The target was a YlxR domain-containing protein from an unclassified Candidatus Epulonipiscium.

Target sequence: MKDKQELIRVVRSNMGTVSIDFTGKSPGRGAYICNNLDCLQRAIKTRGLERSFKTAVPKCIYEELLRQGSV

Starting binder sequence: MSEEERRRREFISLLIRMISEVESVLLHSSGSDEEIGERLRSLMREYMEEFMSMGVSEEDALMFAEMMETMSDIAEEEYGIEMDIPVGIPYQ

Backbone model:
């Protein structure tokens, strides 16, 4: 872990599965969120992931995103 | 010209460059939909990093996100290409 970027990519696969993409290379529709609590909370509040993916996003994805921002 | 006006002009210039480059990739790239999508992902990450460095206002950040959603819808509907979008970016 260096001082590179601070973006988290969440991806919806063509099968509709939502997951956090730690590689940055997973195929599918992606959404970028700045990795800090303010950005994560704004993305959750606006329902940006659901709007962008046009599908429900599992709570475990939100829980994992918040865990990423707290470490 | 005020600092705020200059910053907004730089932001608009960056948006125009991004839109032009995305359009160029969609119109001129040869390759599979996956290869084109990968190129767009790389571009979007670079533009996201640039926007994060600018310290834009909340209004500009929301406009950027809305424009990217529109472009993503167009890319999918007209070209069948999935592209990444910003969902949570910082602002001042």

All structures and outcomes below were predicted computationally, and none has been tested by experiment.

## Mutant 1

The binder received methionine in place of Arg45 and tyrosine in place of Asp84. Predicted affinity fell, and no reliable complex was obtained. Arg45, in the second helix, had rested against target Leu7 and Tyr32. Asp84, in the C-terminal loop, had formed a salt bridge with target Arg9 and hydrogen bonds to Tyr32 and the Gly30 backbone. A bulky, neutral ring was probably ill suited to that polar site. The starting sequence remained the working design.

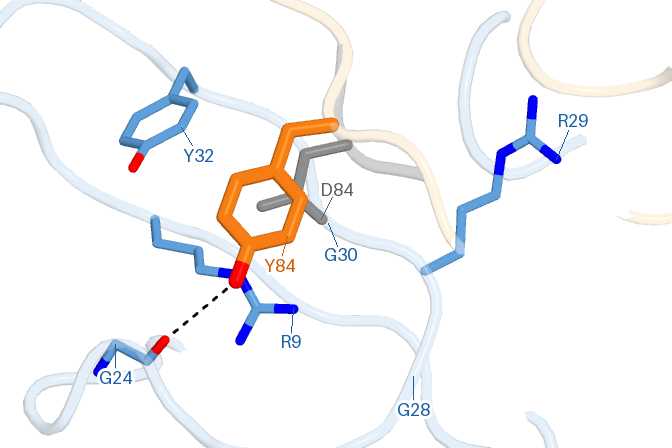
Tyrosine in place of binder Asp84 near target Arg9, Gly30 and Tyr32, with the old side chain gray, the new one orange and target residues blue. These views use one predicted model apiece and draw its polar contacts as dashes; the text counts only contacts that most of the models share.

## Mutant 2

With alanine in place of Ser72, serine in place of Ile85 and leucine in place of Ile89, the binder scored above the working design. In the third helix, Ala72 gave up a hydrogen bond to target Arg29. In the loop, Ser85 lost packing against target Ser52 but retained the backbone pairing with Gly30 and Tyr32, while Leu89 kept a backbone hydrogen bond to target Arg42. Binder Arg45 and Met52 also loosened from target Leu7 and Cys34, respectively. These losses did not explain the gain. All three mutations were carried forward.

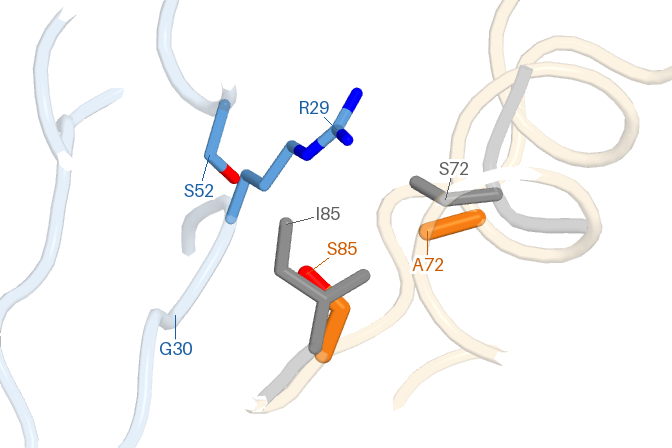
Serine in place of binder Ile85 and alanine in place of Ser72, with target Arg29, Gly30 and Ser52.

## Mutant 3

Leucine in place of Ala72 and glycine in place of Glu76 lowered predicted affinity sharply, leaving the binding mode uncertain. Both sites lay in the third helix, where Ala72 had only grazed target Arg29 and Glu76 had formed salt bridges with Arg12 and Arg29. Glycine removed that charge and tends to destabilize helices, while leucine may have crowded the target.

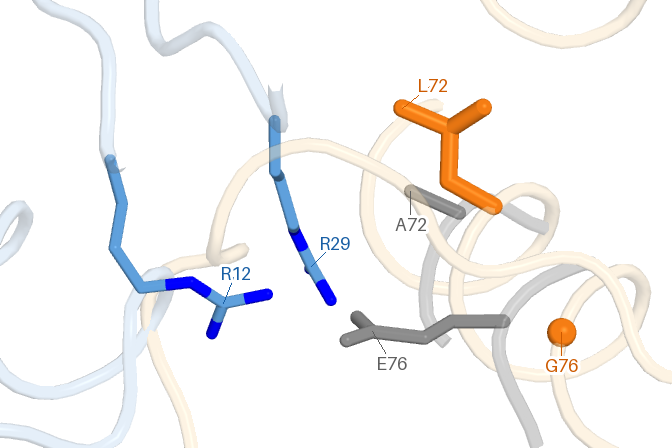
Glycine in place of binder Glu76 and leucine in place of Ala72, overlaid on the earlier pose with target Arg12 and Arg29.

## Mutant 4

This mutant carried leucine in place of Arg41 and tryptophan in place of Tyr91, and it scored below the working design. In the second helix, Leu41 removed a positive charge near target Arg9 and packed against Tyr32. Near the C terminus, however, Trp91 lost the hydrogen bond and most of the packing that tyrosine had made with target Arg42, and binder Leu89 lost its hydrogen bond to the same residue. These losses may have outweighed the new contacts, which included packing of binder Glu69 against target Arg51.

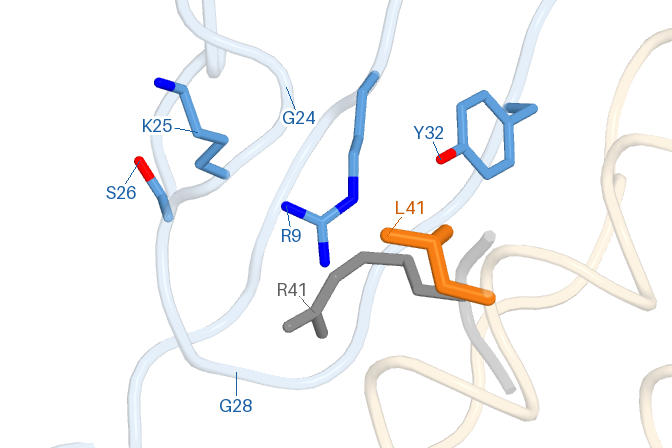
Leucine in place of binder Arg41, with target Arg9, Lys25 and Tyr32.

## Mutant 5

Phenylalanine in place of Glu76 was combined with leucine in place of Pro90. Predicted affinity fell steeply, and the binder could not be placed with confidence. Phenylalanine offered no negative charge to target Arg12 and Arg29. Pro90 had nestled against target Gln5, Cys34 and Cys39, and its ring may also have stiffened the end of the loop. Either loss could have been responsible.

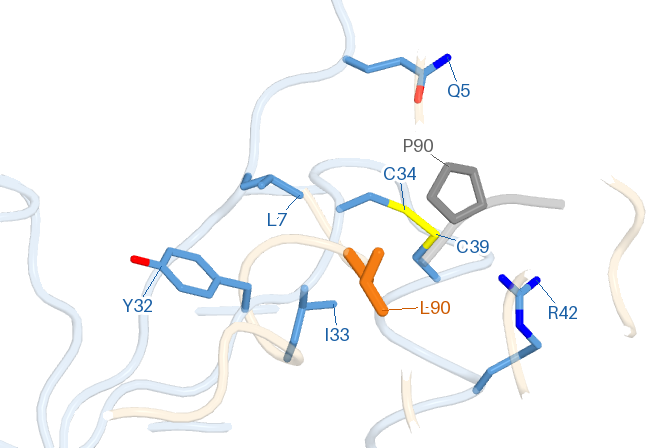
Leucine in place of binder Pro90, overlaid on the earlier pose with target Gln5, Cys34 and Cys39.

## Mutant 6

A binder with asparagine in place of Arg45 and serine in place of Asp84 scored far below the working design. No dependable complex emerged. Arg45 had by then been only lightly in touch with target Leu7 and Tyr32, making position 84 the likelier cause. Serine can form hydrogen bonds, but it is shorter than aspartate and has no charge to pair with target Arg9.

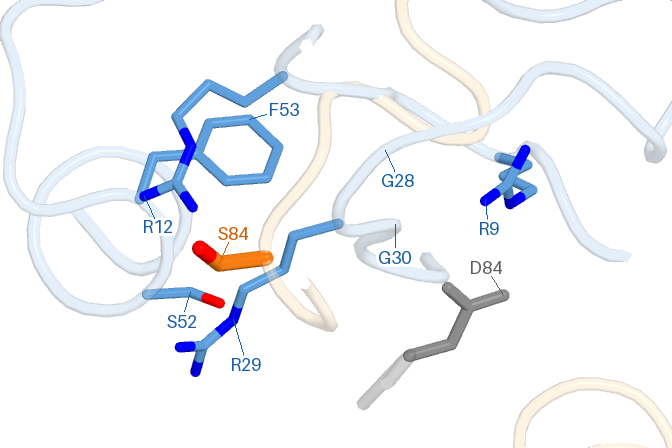
Serine in place of binder Asp84, overlaid on the earlier pose with target Arg9, Arg29 and Gly30.

## Mutant 7

Introducing serine in place of Met52 and asparagine in place of Ser85 caused a large fall in predicted affinity, with no well-defined binding mode. Met52, in the second helix, had covered target Gln5 and Leu7, which a small polar side chain would do poorly. Ser85 had paired with target Gly30 and Tyr32 through its backbone, and asparagine might have disfavored that extended conformation.

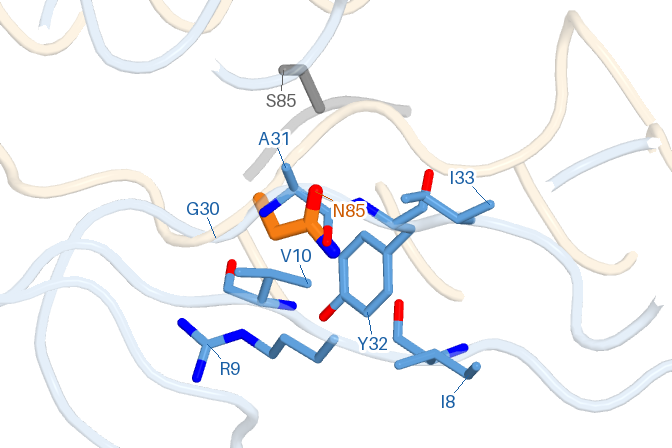
Asparagine in place of binder Ser85, overlaid on the earlier pose with target Gly30, Ala31 and Tyr32.

## Mutant 8

Glutamine in place of Arg41 was paired with tyrosine in place of Asp84. The mutant scored far below the working design, and its position on the target was unresolved. Glutamine should have relieved repulsion from target Arg9, but tyrosine removed the acid that had paired with that arginine. As in mutant 1, disruption of the polar network around binder Asp84 was a plausible explanation.

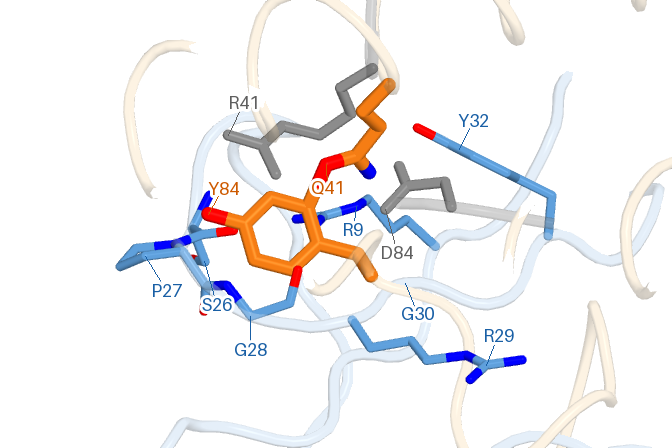
Tyrosine in place of binder Asp84 and glutamine in place of Arg41, overlaid on the earlier pose with target Arg9, Gly30 and Tyr32.

## Mutant 9

With tyrosine in place of Arg41 and aspartate in place of Ser85, predicted affinity fell. Tyr41 packed against target Tyr32 and removed the like charge near Arg9. Asp85 preserved the backbone pairing while adding a salt bridge to target Arg29 and a hydrogen bond to Ser52. These apparently favorable contacts did not account for the decline.

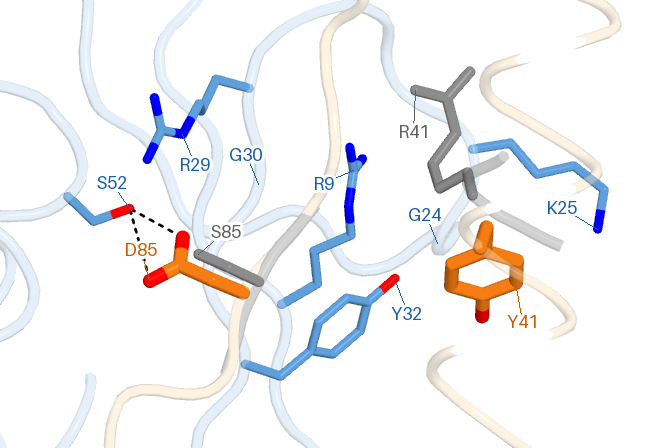
Aspartate in place of binder Ser85 and tyrosine in place of Arg41, with target Arg9, Arg29, Tyr32 and Ser52.

## Mutant 10

The mutations were alanine in place of Glu69, asparagine in place of Asp84 and tyrosine in place of Ser85. Together they scored far below the working design and yielded no trustworthy complex. Glu69, in the third helix, had formed a salt bridge with target Arg51 and touched Ser52. Asparagine preserved the shape of Asp84 but not its charge, so attraction to target Arg9 and Arg51 was presumably weakened at once. Tyr85 also added bulk where the loop had paired with the target backbone.

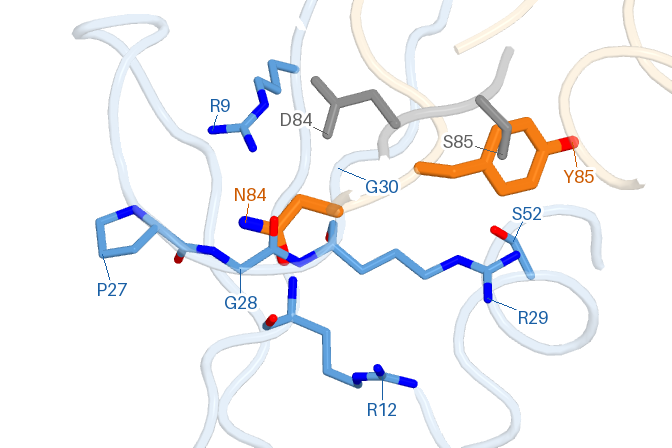
Asparagine in place of binder Asp84 and tyrosine in place of Ser85, overlaid on the earlier pose with target Arg9, Arg29, Gly30 and Ser52.

## Mutant 11

Asparagine in place of Asp73 and alanine in place of Glu76 brought predicted affinity down sharply. The placement of the binder became uncertain. Asp73 had formed salt bridges with target Arg29 and Lys54, and Glu76, one helical turn away, with Arg12 and Arg29. Because alanine suits helices, lost charge complementarity seemed a better explanation than helix disruption.

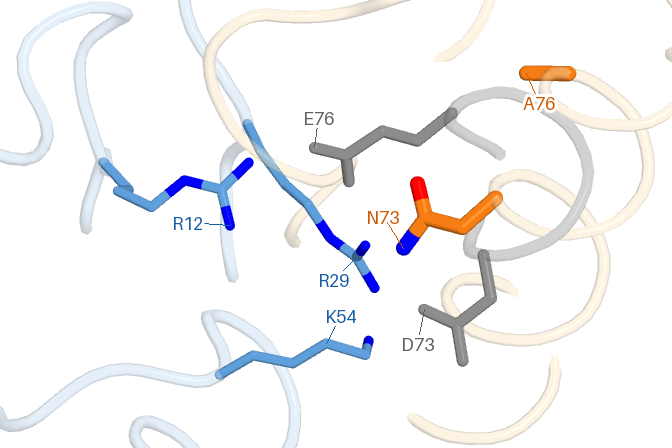
Asparagine in place of binder Asp73 and alanine in place of Glu76, overlaid on the earlier pose with target Arg12, Arg29 and Lys54.

## Mutant 12

Given arginine in place of Met48 and leucine in place of Met52, the binder scored far below the working design, without a credible binding mode. These second-helix methionines had both packed against target Leu7, with Met48 also reaching Tyr32 and Met52 reaching Gln5. Arginine probably placed a charge on a largely nonpolar patch, although the branched leucine may also have fitted poorly.

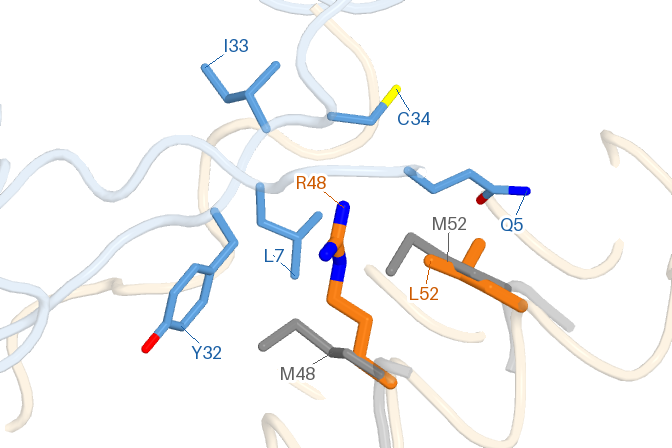
Arginine in place of binder Met48 and leucine in place of Met52, overlaid on the earlier pose with target Gln5, Leu7 and Tyr32.

## Mutant 13

This mutant had valine in place of Glu69, glutamate in place of Leu89 and phenylalanine in place of Tyr91. Its predicted affinity fell. Val69 lost the salt bridge to target Arg51. Glu89 lay against target Arg42 and Thr46 but lacked the earlier backbone hydrogen bond, and Phe91 no longer held Arg42. Binder Gly88 also lost its pairing with target Tyr32 and Cys34, and Pro90 left Cys34, suggesting that the end of the loop had peeled away.

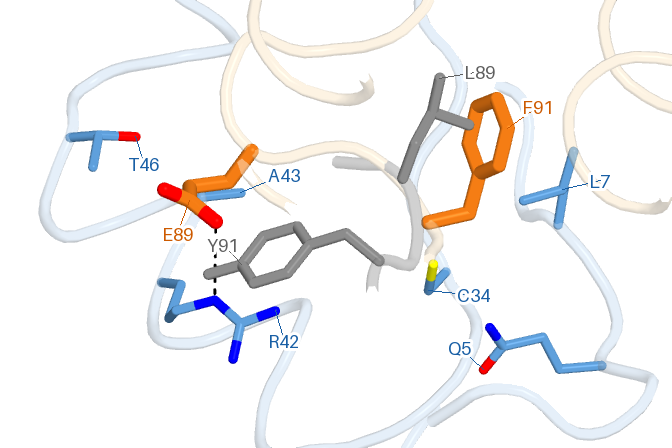
Glutamate in place of binder Leu89 and phenylalanine in place of Tyr91, with the earlier binder overlaid on the new pose beside target Cys34, Arg42 and Thr46.

## Mutant 14

Aspartate in place of Glu76 and aspartate in place of Glu82 left predicted affinity essentially unchanged. The shorter Asp76 lost the salt bridges to target Arg12 and Arg29, while Asp82, in the loop, still lay against Gly28 and Arg29. Negative charge near these arginines may therefore have mattered more than direct pairing. Neither mutation was kept.

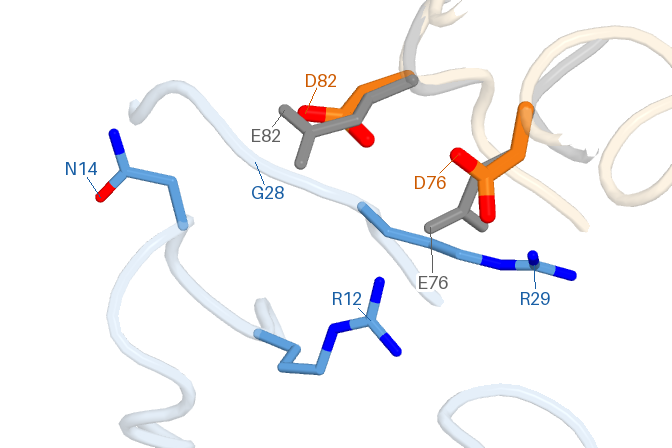
Aspartate in place of binder Glu82 and Glu76, with target Arg12, Gly28 and Arg29.

## Mutant 15

The binder received isoleucine in place of Met48 and alanine in place of Gly88, and predicted affinity rose. Ile48 maintained nonpolar packing against target Leu7 and Tyr32. Ala88 kept the backbone pairing with target Tyr32 and Cys34 and gained contact with Cys39 and Ala43, although binder Val87 lost contact with target Ala31. The added methyl group may have filled a small hollow and restrained the loop, but its effect was not isolated. Both mutations entered the working design.

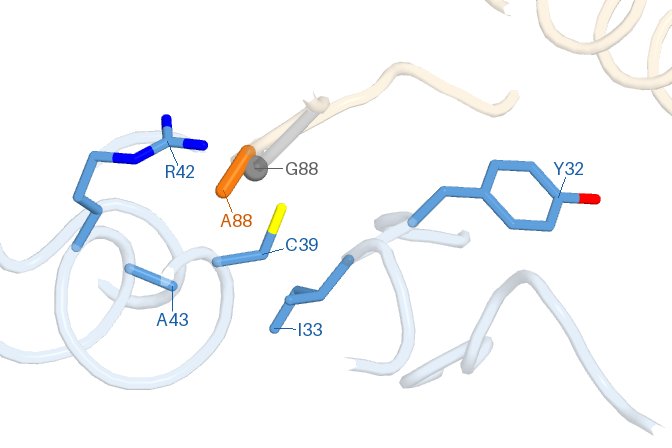
Alanine in place of binder Gly88, with target Tyr32, Cys39 and Ala43.

## Mutant 16

Leucine in place of Ala72, alanine in place of Glu76 and phenylalanine in place of Tyr91 gave a mutant that scored far below the working design. No complex was predicted with confidence. As in mutant 3, bulk was added beside target Arg29 while the acid facing Arg12 and Arg29 was removed. Tyr91 had packed against target Arg42, and loss of its hydroxyl may have contributed.

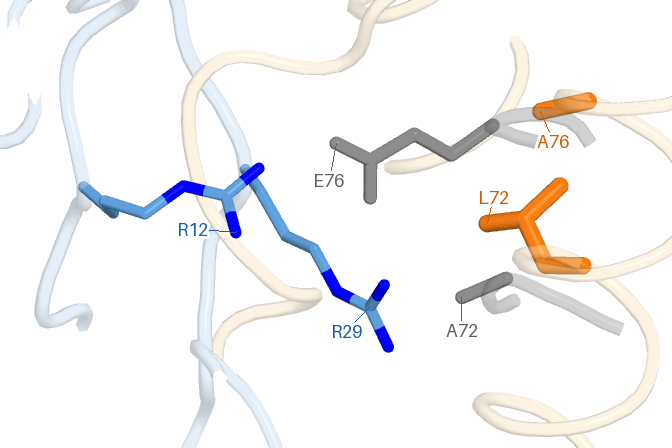
Alanine in place of binder Glu76 and leucine in place of Ala72, overlaid on the earlier pose with target Arg12 and Arg29.

## Mutant 17

With serine in place of Leu14 in the first helix and arginine in place of Glu38 in the second, the binder scored above the working design. Neither position made consistent contact with the target before or after. Elsewhere, binder Arg41 gained packing against target Lys25, and Met44 and Arg45 against Tyr32. The benefit may have been indirect, through a shift of the second helix. Both mutations were retained.

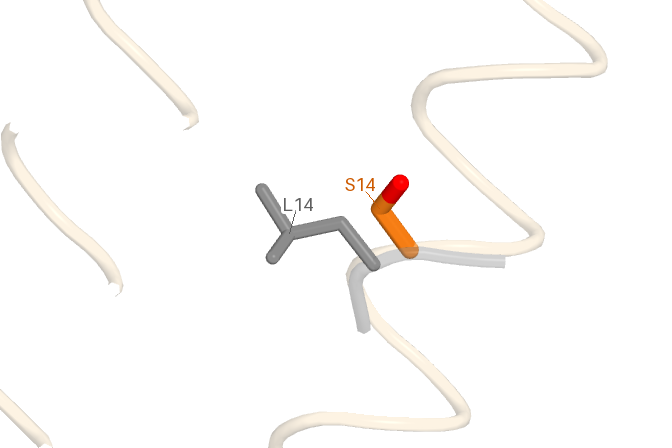
Serine in place of binder Leu14, with no target residue close enough to be shown.

## Mutant 18

Glutamine in place of Asp84 was combined with glutamine in place of Pro90. A large fall in predicted affinity followed, and the binding mode was unresolved. Asp84 had engaged target Arg9, Gly30 and Tyr32, and Pro90 had packed against Cys34 and Cys39. Neutralizing the former and making the latter flexible and polar probably loosened the loop at both sites.

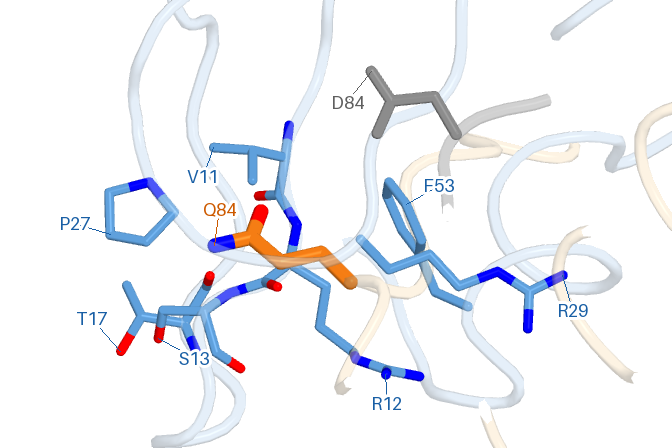
Glutamine in place of binder Asp84, overlaid on the earlier pose with target Arg12, Pro27 and Arg29.

## Mutant 19

Carrying tyrosine in place of His28, threonine in place of Ser57 and lysine in place of Glu82, this mutant scored far below the working design. It could not be positioned reliably. His28, in the first helix, and Ser57, in a loop, had made no lasting target contact, whereas Glu82 had rested against target Gly28. Aspartate had been tolerated there, so a positive charge near target Arg12 and Arg29 was the likeliest cause.

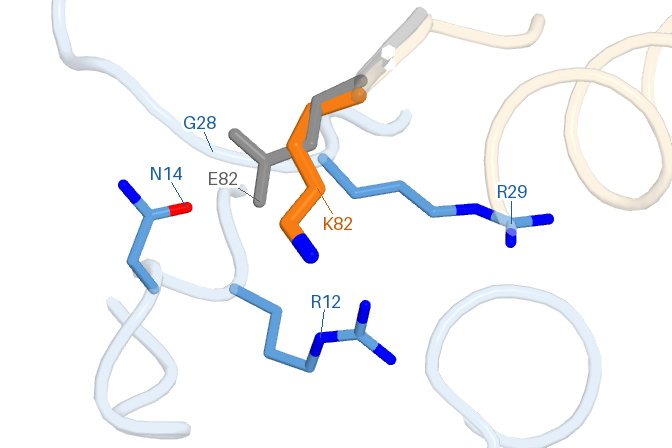
Lysine in place of binder Glu82, with target Arg12, Gly28 and Arg29.

## Final design and target preferences

The best design was mutant 17, which had a confidently predicted interface and scored far above the starting binder. It had accumulated Ser14, Arg38, Ile48, Ala72, Ser85, Ala88 and Leu89.

Final binder sequence: MSEEERRRREFISSLIRMISEVESVLLHSSGSDEEIGRRLRSLMREYIEEFMSMGVSEEDALMFAEMMETMADIAEEEYGIEMDSPVALPYQ

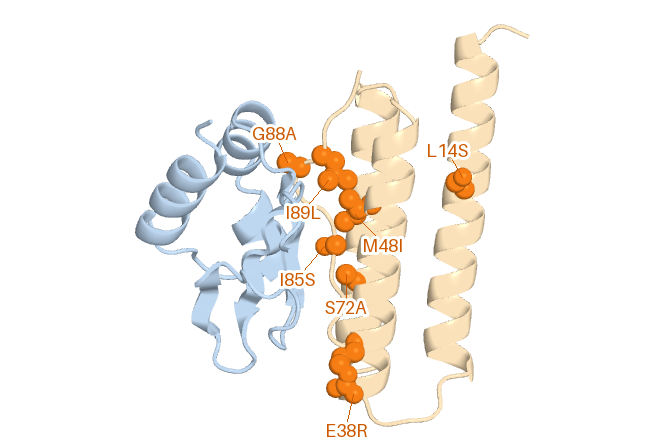
The final complex, with the target pale blue, the binder pale orange and side chains that differ from the start shown as orange spheres.

The predictions favored a binder loop whose backbone at positions 85, 87 and 88 paired with the target strand from Gly30 to Cys34. Small side chains suited binder positions 85 and 88. Binder Val87, which was never varied, packed against target Ile33 and Ala43, while Pro90 covered Cys34 and Cys39, and Leu89 and Tyr91 engaged Arg42. Nonpolar side chains at binder positions 44 and 48 covered target Tyr32, with the latter also reaching Leu7.

The predictions also favored acids facing the target's basic residues: binder Asp84 against Arg9, Glu69 against Arg51, Asp73 against Arg29 and Lys54, and an acid at position 76 near Arg12 and Arg29. They disfavored mutants that neutralized these acids, reversed the charge at binder position 82, put a charge at 48, enlarged 72, or replaced Arg41, Met52, Pro90 or Tyr91. Because every mutant combined mutations, these preferences remained inferences about individual positions.